# Fitting a minibinder to the strands of a bacterial Rieske domain

The target, a bacterial Rieske domain-containing protein, presents a site of mixed chemistry. Its strands expose aliphatic side chains and a tryptophan, while acidic residues and polar backbone groups lie close by. A binder has to cover the nonpolar surface while accommodating neighbours that are costly to take out of water. The candidate here is a helical minibinder of 94 residues.

Target sequence: MGVSYIPVCRLGEIAAGELKPIEIGDRQLLLVQVDGGYAAFARECPHEAADLATGVVEGSRVRCANHGYCFDLTTGECQLPKGGPPLTTLPVEVRGEEICIKLEW

Starting binder sequence: GREARRLGREVARLEANHPSPERAIREVRALFAELERIGREDPGAYLPFYAEMLRYAKDPELRRQLEAILRNPRQAEAMLPYIYQEVERAIRRQ

Folding the sequences together gives this model.
């Protein structure tokens, strides 16, 4: 069991409110600023596969543009509607001047 | 370099055609260890290794992973253990 810290973005390369597309292997993700740091999550909404890049970041939540599903970016939990399918999230760690995603393998 | 490209080609040959998964995986492990040794002195070695592997790799999942790394060269060194696992999975899928 091991861990890799995959560099995806430098500090300063992401703006507040931006949903930045990130690619790691065949994974399509989004990186956003949140209070207290950064969040990384699957680009595909778990409800009907909408593209979350077209959505809006609201604090530590993301709202899907399609049907208004909202997800907590810390836990991945669907908060609107409560009990909806969860969003996959990945841990993010700043290492030096790089924003890295922690990938277990 | 030329050595990194050779190692990538050999990994792809084992992925594509091998007498047994267990033997092929042992040989692949040795090839990855040699690349790590080279990469400690020449971090530029990782990209040629992946690029050459992609030229000959057959497994669609492995190919997608390699293509993504080539689009994101900053990730090349960090992704090496993950690519090793994906080669292992590709071998076992056969």
């Amino acid at each position: 069991m091991g861990v890799s810290y995959i560099p995806v973005c430098r500090l300063g390369e992401i703006a507040a409110g931006e949903l930045k597309p990130i690619e790691i292997g065949d994974r399509q993700l989004l990186l956003v600023q949140v209070d207290g740091g950064y969040a990384a999550f699957a680009r595909e909404c778990p409800h009907e596969a909408a593209d979350l890049a077209t959505g809006v970041v609201e604090g530590s939540r993301v709202r899907c543009a399609n049907h208004g599903y909202c997800f907590d970016l810390t836990t991945g939990e669907c908060q609107l509607p409560k009990g909806g399918p969860p969003l996959t999230t990945l841990p993010v760690e700043v290492r030096g001047e790089e924003i890295c995603i922690k990938l277990e393998w | 370099g030329r050595e990194a490209r050779r190692l990538g080609r050999e990994v792809a040959r084992l992925e594509a055609n091998h007498p047994s998964p267990e033997r092929a995986i042992r040989e692949v492990r040795a090839l990855f260890a040699e690349l790590e040794r080279i990469g400690r002195e020449d971090p530029g070695a990782y990209l040629p290794f992946y690029a050459e592997m992609l030229r000959y790799a057959k497994d669609p999942e492995l190919r997608r992973q390699l293509e993504a790394i080539l689009r994101n060269p900053r990730q090349a060194e960090a992704m090496l253990p993950y690519i090793y696992q994906e080669v292992e999975r590709a071998i076992r899928r056969q």

All structures and binding effects described here come from computation, not from measurement.

At the start, the binder's helix 4 and the following loop face target E23, G25 and D26, while helix 5 runs across target I6, I24, L103 and W105. Each step makes one replacement in the binder and compares the result with the working design, meaning the best design so far.

## Step 1: E61→K

Binder E61, in helix 4, lies near target D26, which is also negatively charged. Replacing it with lysine is predicted to improve binding, and K61 enters the working design.

The lysine only grazes D26, so the likely benefit is relief of charge repulsion. Elsewhere, binder R74 gains contact with target V8, while binder Q65 loses its packing and side-chain hydrogen bond with D26.

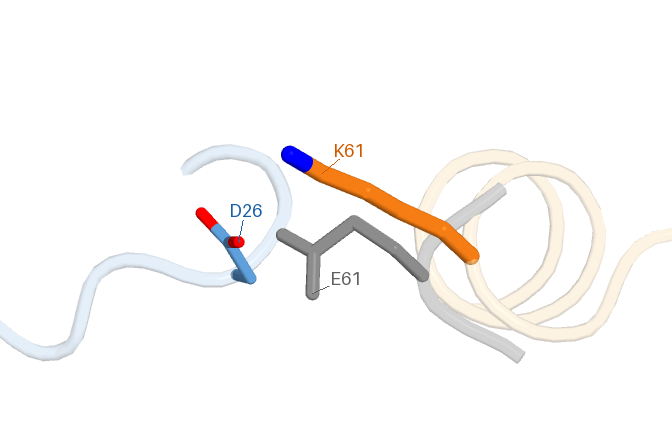
E61→K beside target D26, with the old side chain in gray, the new one in orange and the target in blue. Each close-up shows one of several predicted models, with close polar atoms joined by dashes; a bond that most other predictions lack is treated as absent in the text.

## Step 2: A68→R

Arginine takes the place of binder A68, a helix 4 residue resting against target E23 and G25. The variant is predicted to bind far more weakly, so alanine stays.

R68 keeps the E23 contact, hydrogen-bonds to the G25 backbone and forms a salt bridge with target D26, as binder K61 now does too. These attractive contacts do not explain the loss. Possibly a long, charged side chain is too costly to fit where the helix passes so close to the target.

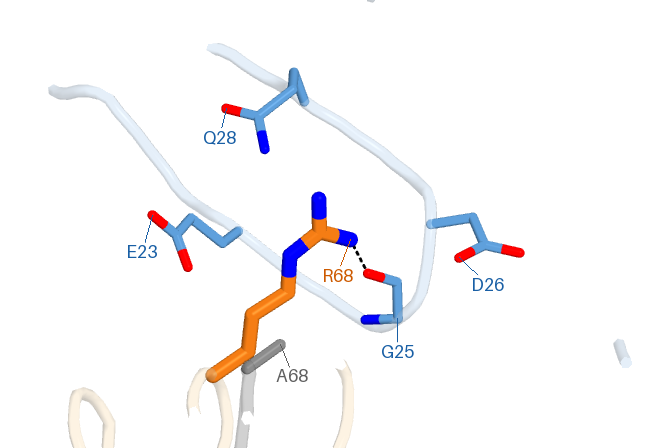
A68→R with target E23, G25, D26 and Q28.

## Step 3: Y82→G

In the working design, binder Y82 in helix 5 lies against target W105. Changing it to glycine is predicted to impair binding severely, and the replacement is dropped.

The variant cannot be placed on the target with confidence. Glycine removes the whole aromatic ring and also favors a helix poorly, so both lost packing and a looser helix may contribute.

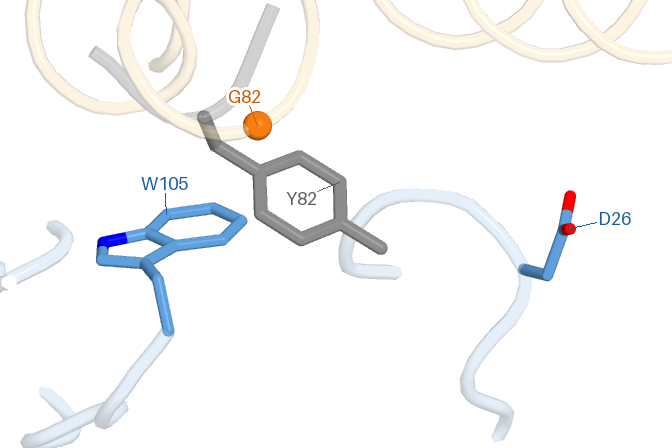
Y82→G with target D26 and W105.

## Step 4: Q65→R

Binder Q65, in helix 4, touches target G25 and hydrogen-bonds to the backbone of D26. With arginine here, predicted binding is about the same, and Q65 remains.

R65 exchanges those contacts for a salt bridge with D26. The trade appears to be even, perhaps because a charge pair near the surface must compete with water.

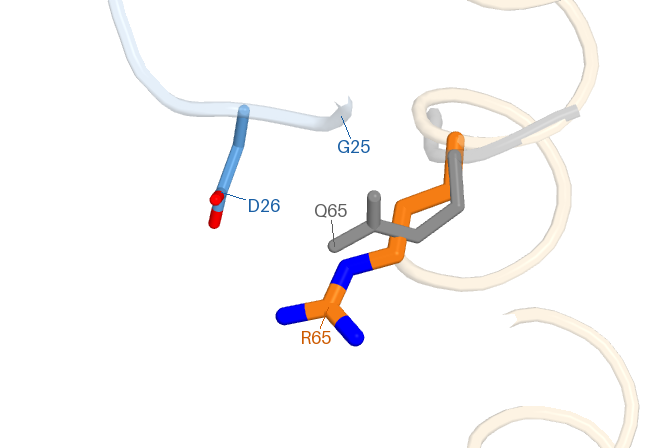
Q65→R beside target G25 and D26.

## Step 5: Q85→H

Histidine replaces binder Q85, which reaches from helix 5 to lean on target W105 and hydrogen-bond to its backbone. This design is predicted to bind more tightly, so H85 is carried forward.

H85 still contacts W105 but lacks the hydrogen bond, and binder M79 gains contact with target L103. A flat imidazole ring may suit the tryptophan better than a flexible amide does, and the added methionine packing could also help.

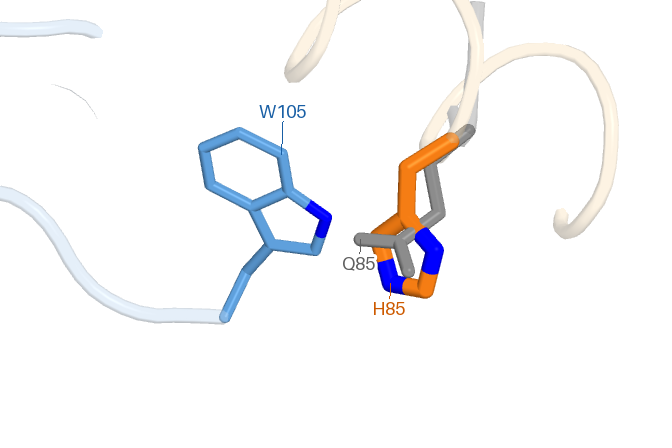
Q85→H next to target W105.

## Step 6: Q75→I

Binder Q75, in helix 5, both contacts target I6 and hydrogen-bonds to the backbone of target E23. An isoleucine here is predicted to impair binding greatly and is not kept.

I75 retains the I6 contact, but its side chain cannot make a hydrogen bond. The bonds from binder N72 to target E23 and from binder A78 to target S4 also disappear, as does the contact of binder R74 with target P7. The glutamine therefore seems to hold its neighbours in register.

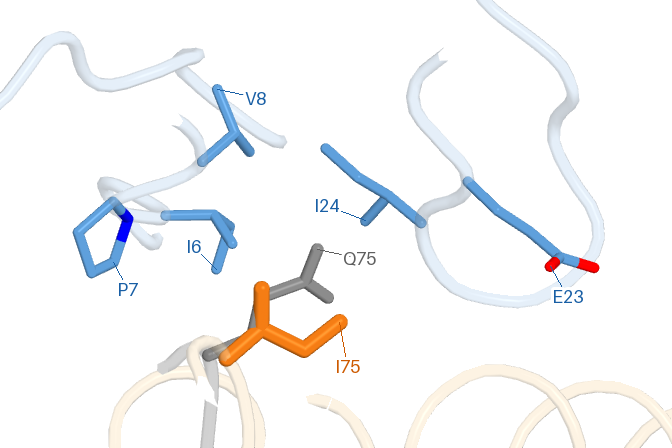
Q75→I among target I6, P7, V8, E23 and I24.

## Step 7: Y82→F

Binder Y82, now touching both L103 and W105 of the target, loses its hydroxyl to become phenylalanine. Predicted binding hardly changes, and the working design keeps tyrosine.

F82 covers the same two residues. Set beside the glycine result, this suggests that the ring does the useful work and the hydroxyl is dispensable.

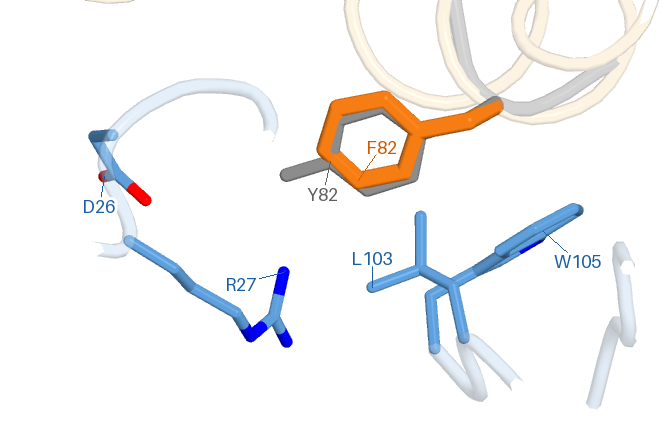
Y82→F with target D26, R27, L103 and W105.

## Step 8: Y84→Q

Binder Y84 sits in helix 5 and has no lasting contact with the target. Glutamine in its place is predicted to improve binding, and Q84 joins K61 and H85 in the working design.

Q84 has no consistent partner on the target either, so contacts do not explain the gain. An indirect effect on the binder's own structure is possible.

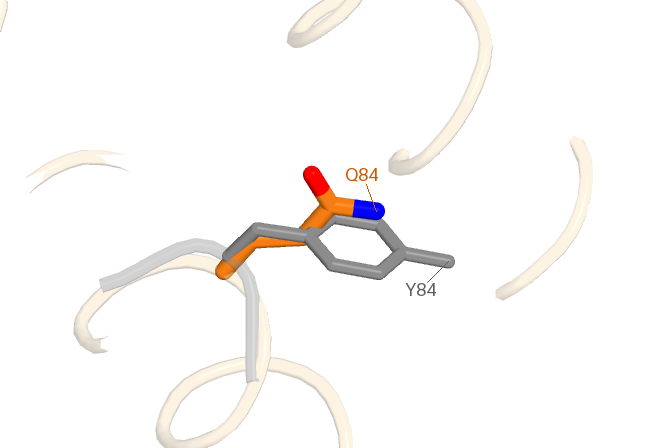
Y84→Q, with no target residue near enough to be drawn.

## Step 9: A68→S

Serine adds a hydroxyl to binder A68, which sits against target E23 and G25. The variant is predicted to bind about as tightly as before, so A68 is retained.

S68 preserves both contacts and adds a hydrogen bond to the G25 backbone, which may only repay the cost of shedding water. Since serine is tolerated and arginine is not, small size seems to be the main requirement.

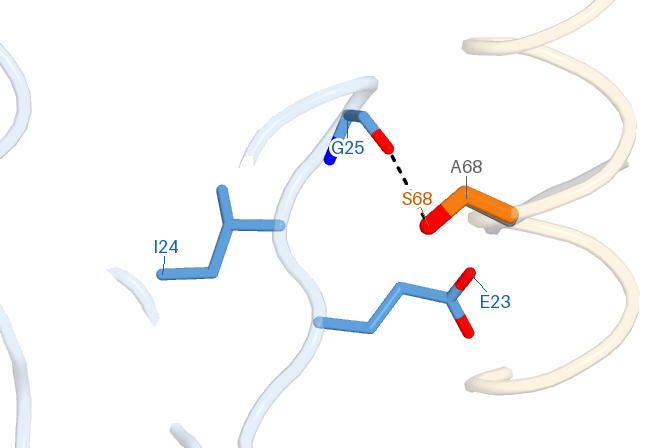
A68→S beside target E23, I24 and G25.

## Step 10: M79→S

Binder M79 extends from helix 5 to target I6, I24 and L103. Shortened to serine, it gives a design predicted to bind much more weakly, and methionine stays.

No reliable bound arrangement emerges for this variant. A short polar side chain probably cannot span the three aliphatic residues, leaving this hydrophobic patch poorly covered.

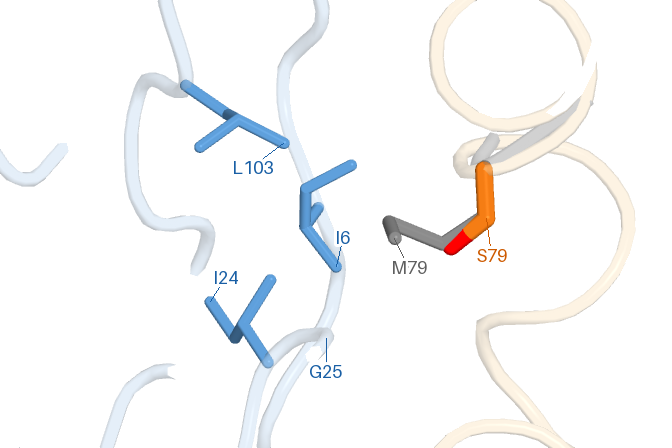
M79→S, with the variant laid onto the earlier design's pose, near target I6, I24, G25 and L103.

## Step 11: R74→M

Binder R74, in helix 5, lies along target P7, V8 and C9 and forms a salt bridge with target E13. Methionine leaves predicted binding essentially unchanged and is not adopted.

M74 keeps the packing, gives up the salt bridge and also touches target E98. The long side chain's contact with the strand may matter more than its charge, or the new contact may offset the lost one.

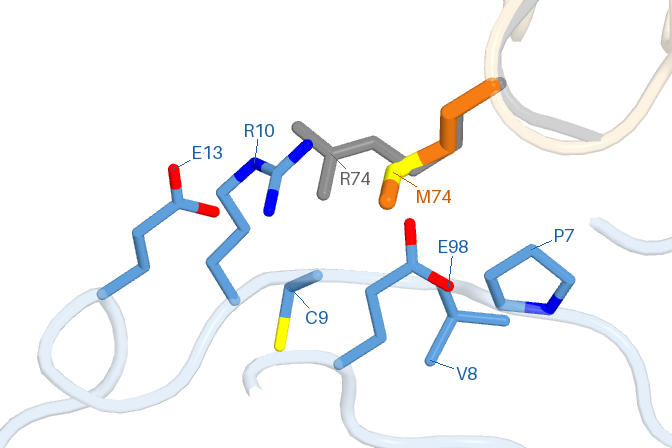
R74→M with target P7, V8, C9, R10, E13 and E98.

## Step 12: L31→R

Arginine replaces binder L31, a helix 2 residue with no persistent target contact. There is no appreciable change in predicted binding, and L31 remains.

R31 likewise finds no steady partner. Adding positive charge outside the interface seems to offer little, even though the site carries acidic residues.

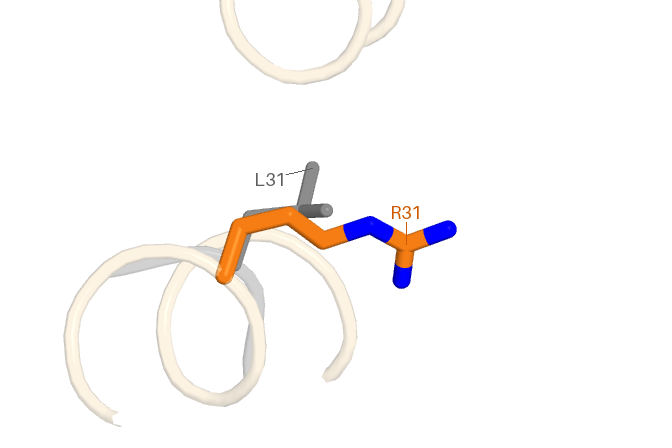
L31→R, with no target residue close enough to show.

## Step 13: A78→V

Binder A78, in helix 5, nestles against target I6 and makes a backbone hydrogen bond with target S4. Valine is predicted to impair binding sharply, so the working design keeps alanine.

V78 still touches I6, but the S4 bond is gone and binder R74 loses its packing along target P7, V8 and C9. A new salt bridge from binder R64 to target D26 does not make up for this. The branched side chain probably pushes the helix away from the strand.

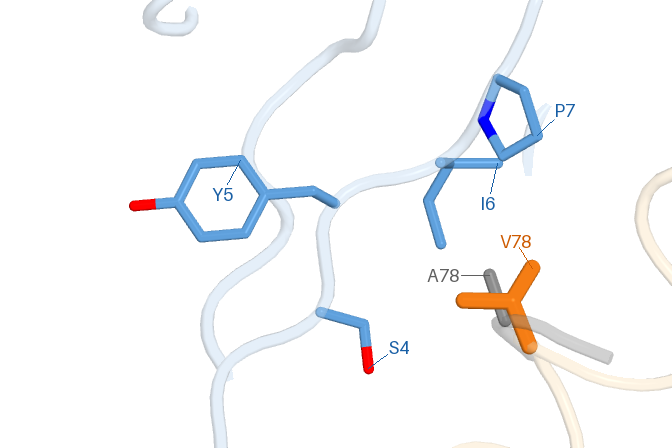
A78→V alongside target S4, Y5, I6 and P7.

## Step 14: K61→R

Binder K61, in only marginal contact with target D26, becomes arginine. The two versions are predicted to bind about equally well, and lysine is retained.

R61 forms a salt bridge with D26 to no evident advantage. This supports the reading that the gain at this position comes mainly from removing the negative charge.

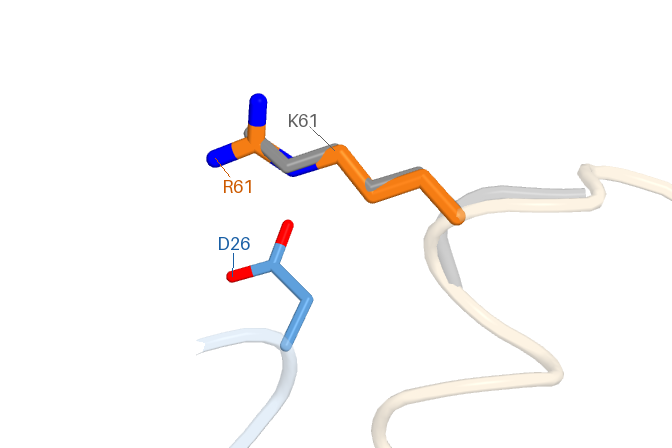
K61→R next to target D26.

## Step 15: M79→Y

Tyrosine replaces binder M79 at its contact with target I6, I24 and L103. The result is predicted to bind far more weakly and is set aside.

Y79 touches I6 and hydrogen-bonds to the backbone of target G25, but loses I24 and L103. Binder R74 also leaves target P7, V8 and C9, although binder R64 gains a salt bridge with target D26 and binder Q75 a bond to the P7 backbone. Taken with the serine result, this suggests that the patch needs a nonpolar side chain both long and flexible enough to conform to it.

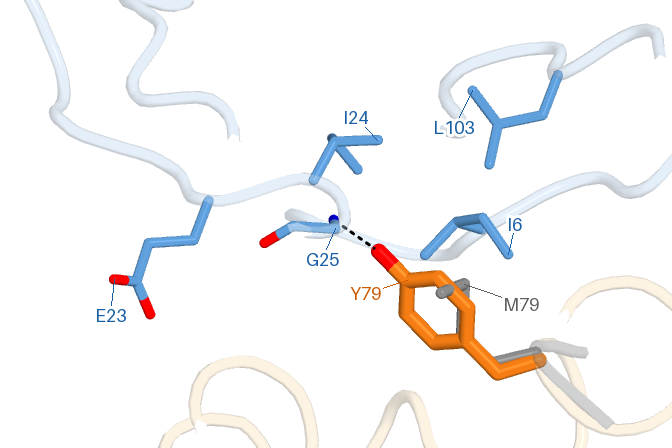
M79→Y among target I6, E23, I24, G25 and L103.

## Step 16: Q65→K

Binder Q65 now rests on target G25 and D26. Swapping it for lysine has a neutral effect on predicted binding, so glutamine stays.

K65 keeps the G25 contact and forms a salt bridge with D26. As with arginine here, the charge pair seems worth no more than the contacts glutamine already makes.

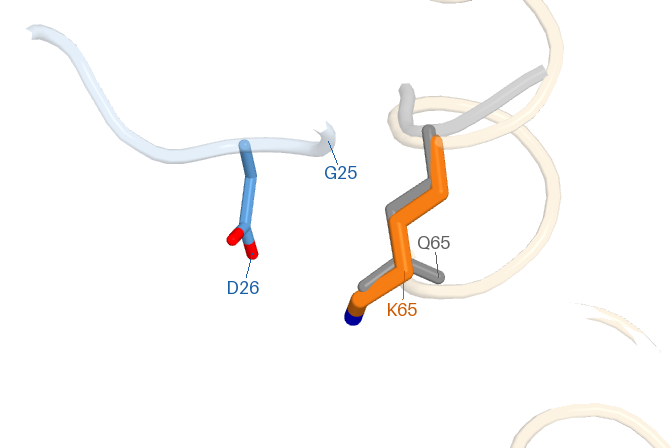
Q65→K beside target G25 and D26.

## Step 17: A78→S

Serine replaces binder A78, which contacts target I6 and makes the backbone hydrogen bond with target S4. Predicted binding holds level, and A78 remains in the working design.

S78 preserves both interactions. The contrast with valine implies that compactness matters more here than hydrophobicity.

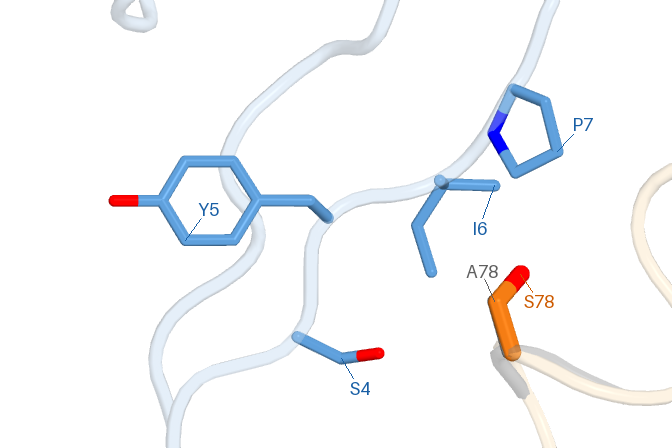
A78→S alongside target S4, Y5, I6 and P7.

## Step 18: P81→G

Binder P81, in helix 5, sets its ring against target W105. The glycine variant is predicted to bind about as well, and proline is kept.

G81 scarcely reaches the tryptophan. The proline contact therefore looks secondary, perhaps because binder Y82 and H85 also cover W105.

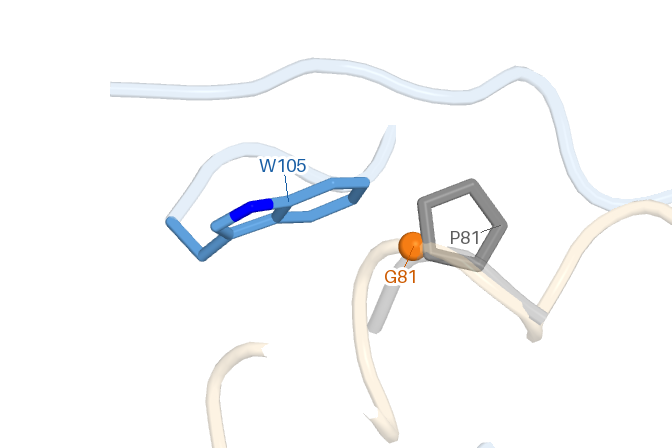
P81→G next to target W105.

## Step 19: N72→Q

Binder N72, in the loop between helices 4 and 5, hydrogen-bonds to target E23. Lengthening it to glutamine is predicted to impair binding, so asparagine stays.

Q72 makes only glancing contact with E23. The amide chemistry is the same, but the extra methylene probably carries it out of position for the hydrogen bond.

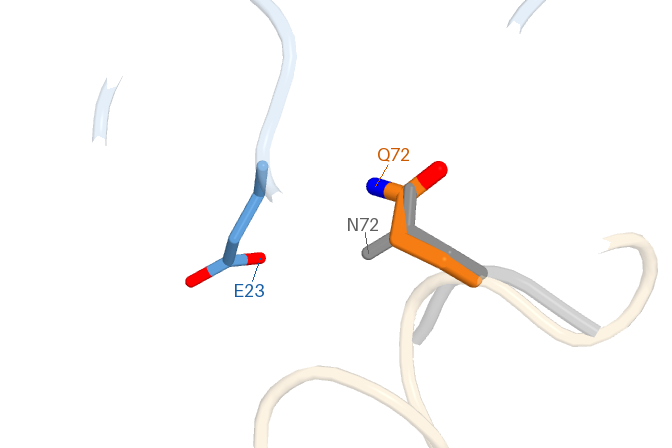
N72→Q beside target E23.

## The final design

The best design overall is the one reached in step 8, carrying E61→K, Q85→H and Y84→Q. It is predicted to bind far more tightly than the starting design, and its interface is modelled with confidence.

Final binder sequence: GREARRLGREVARLEANHPSPERAIREVRALFAELERIGREDPGAYLPFYAEMLRYAKDPKLRRQLEAILRNPRQAEAMLPYIQHEVERAIRRQ

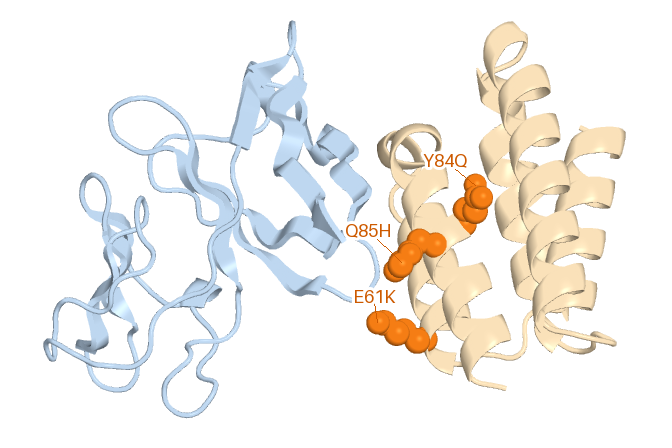
The whole final complex, with the target in pale blue, the binder in pale orange and the side chains that differ from the start as orange spheres.

## What this target wants from a binder

The predictions favor a helix that fits closely over the target's hydrophobic strand residues. Binder position 79 does best with methionine, spanning target I6, I24 and L103, and poorly with serine or tyrosine. Position 82 is well served by either tyrosine or phenylalanine against target L103 and W105, but not by glycine. Histidine is preferred to glutamine at 85, also beside W105. Glutamine is preferred to tyrosine at 84, for reasons the contacts do not reveal.

They also favor small side chains at binder positions 68 and 78, where alanine or serine fits, and precisely placed amides at N72 and Q75, which engage the side chain and backbone of target E23 respectively. Near target D26, either lysine or arginine suits binder position 61, while positions 65, 74 and 81 tolerate the replacements tried.

The changes to avoid, according to the predictions, are a negative charge at 61, bulk at 68 or 78, loss of packing at 79 or 82, and disruption of the hydrogen bonds to target E23. Extra salt bridges to target D26 bring no predicted gain in these variants and do not rescue a poor fit.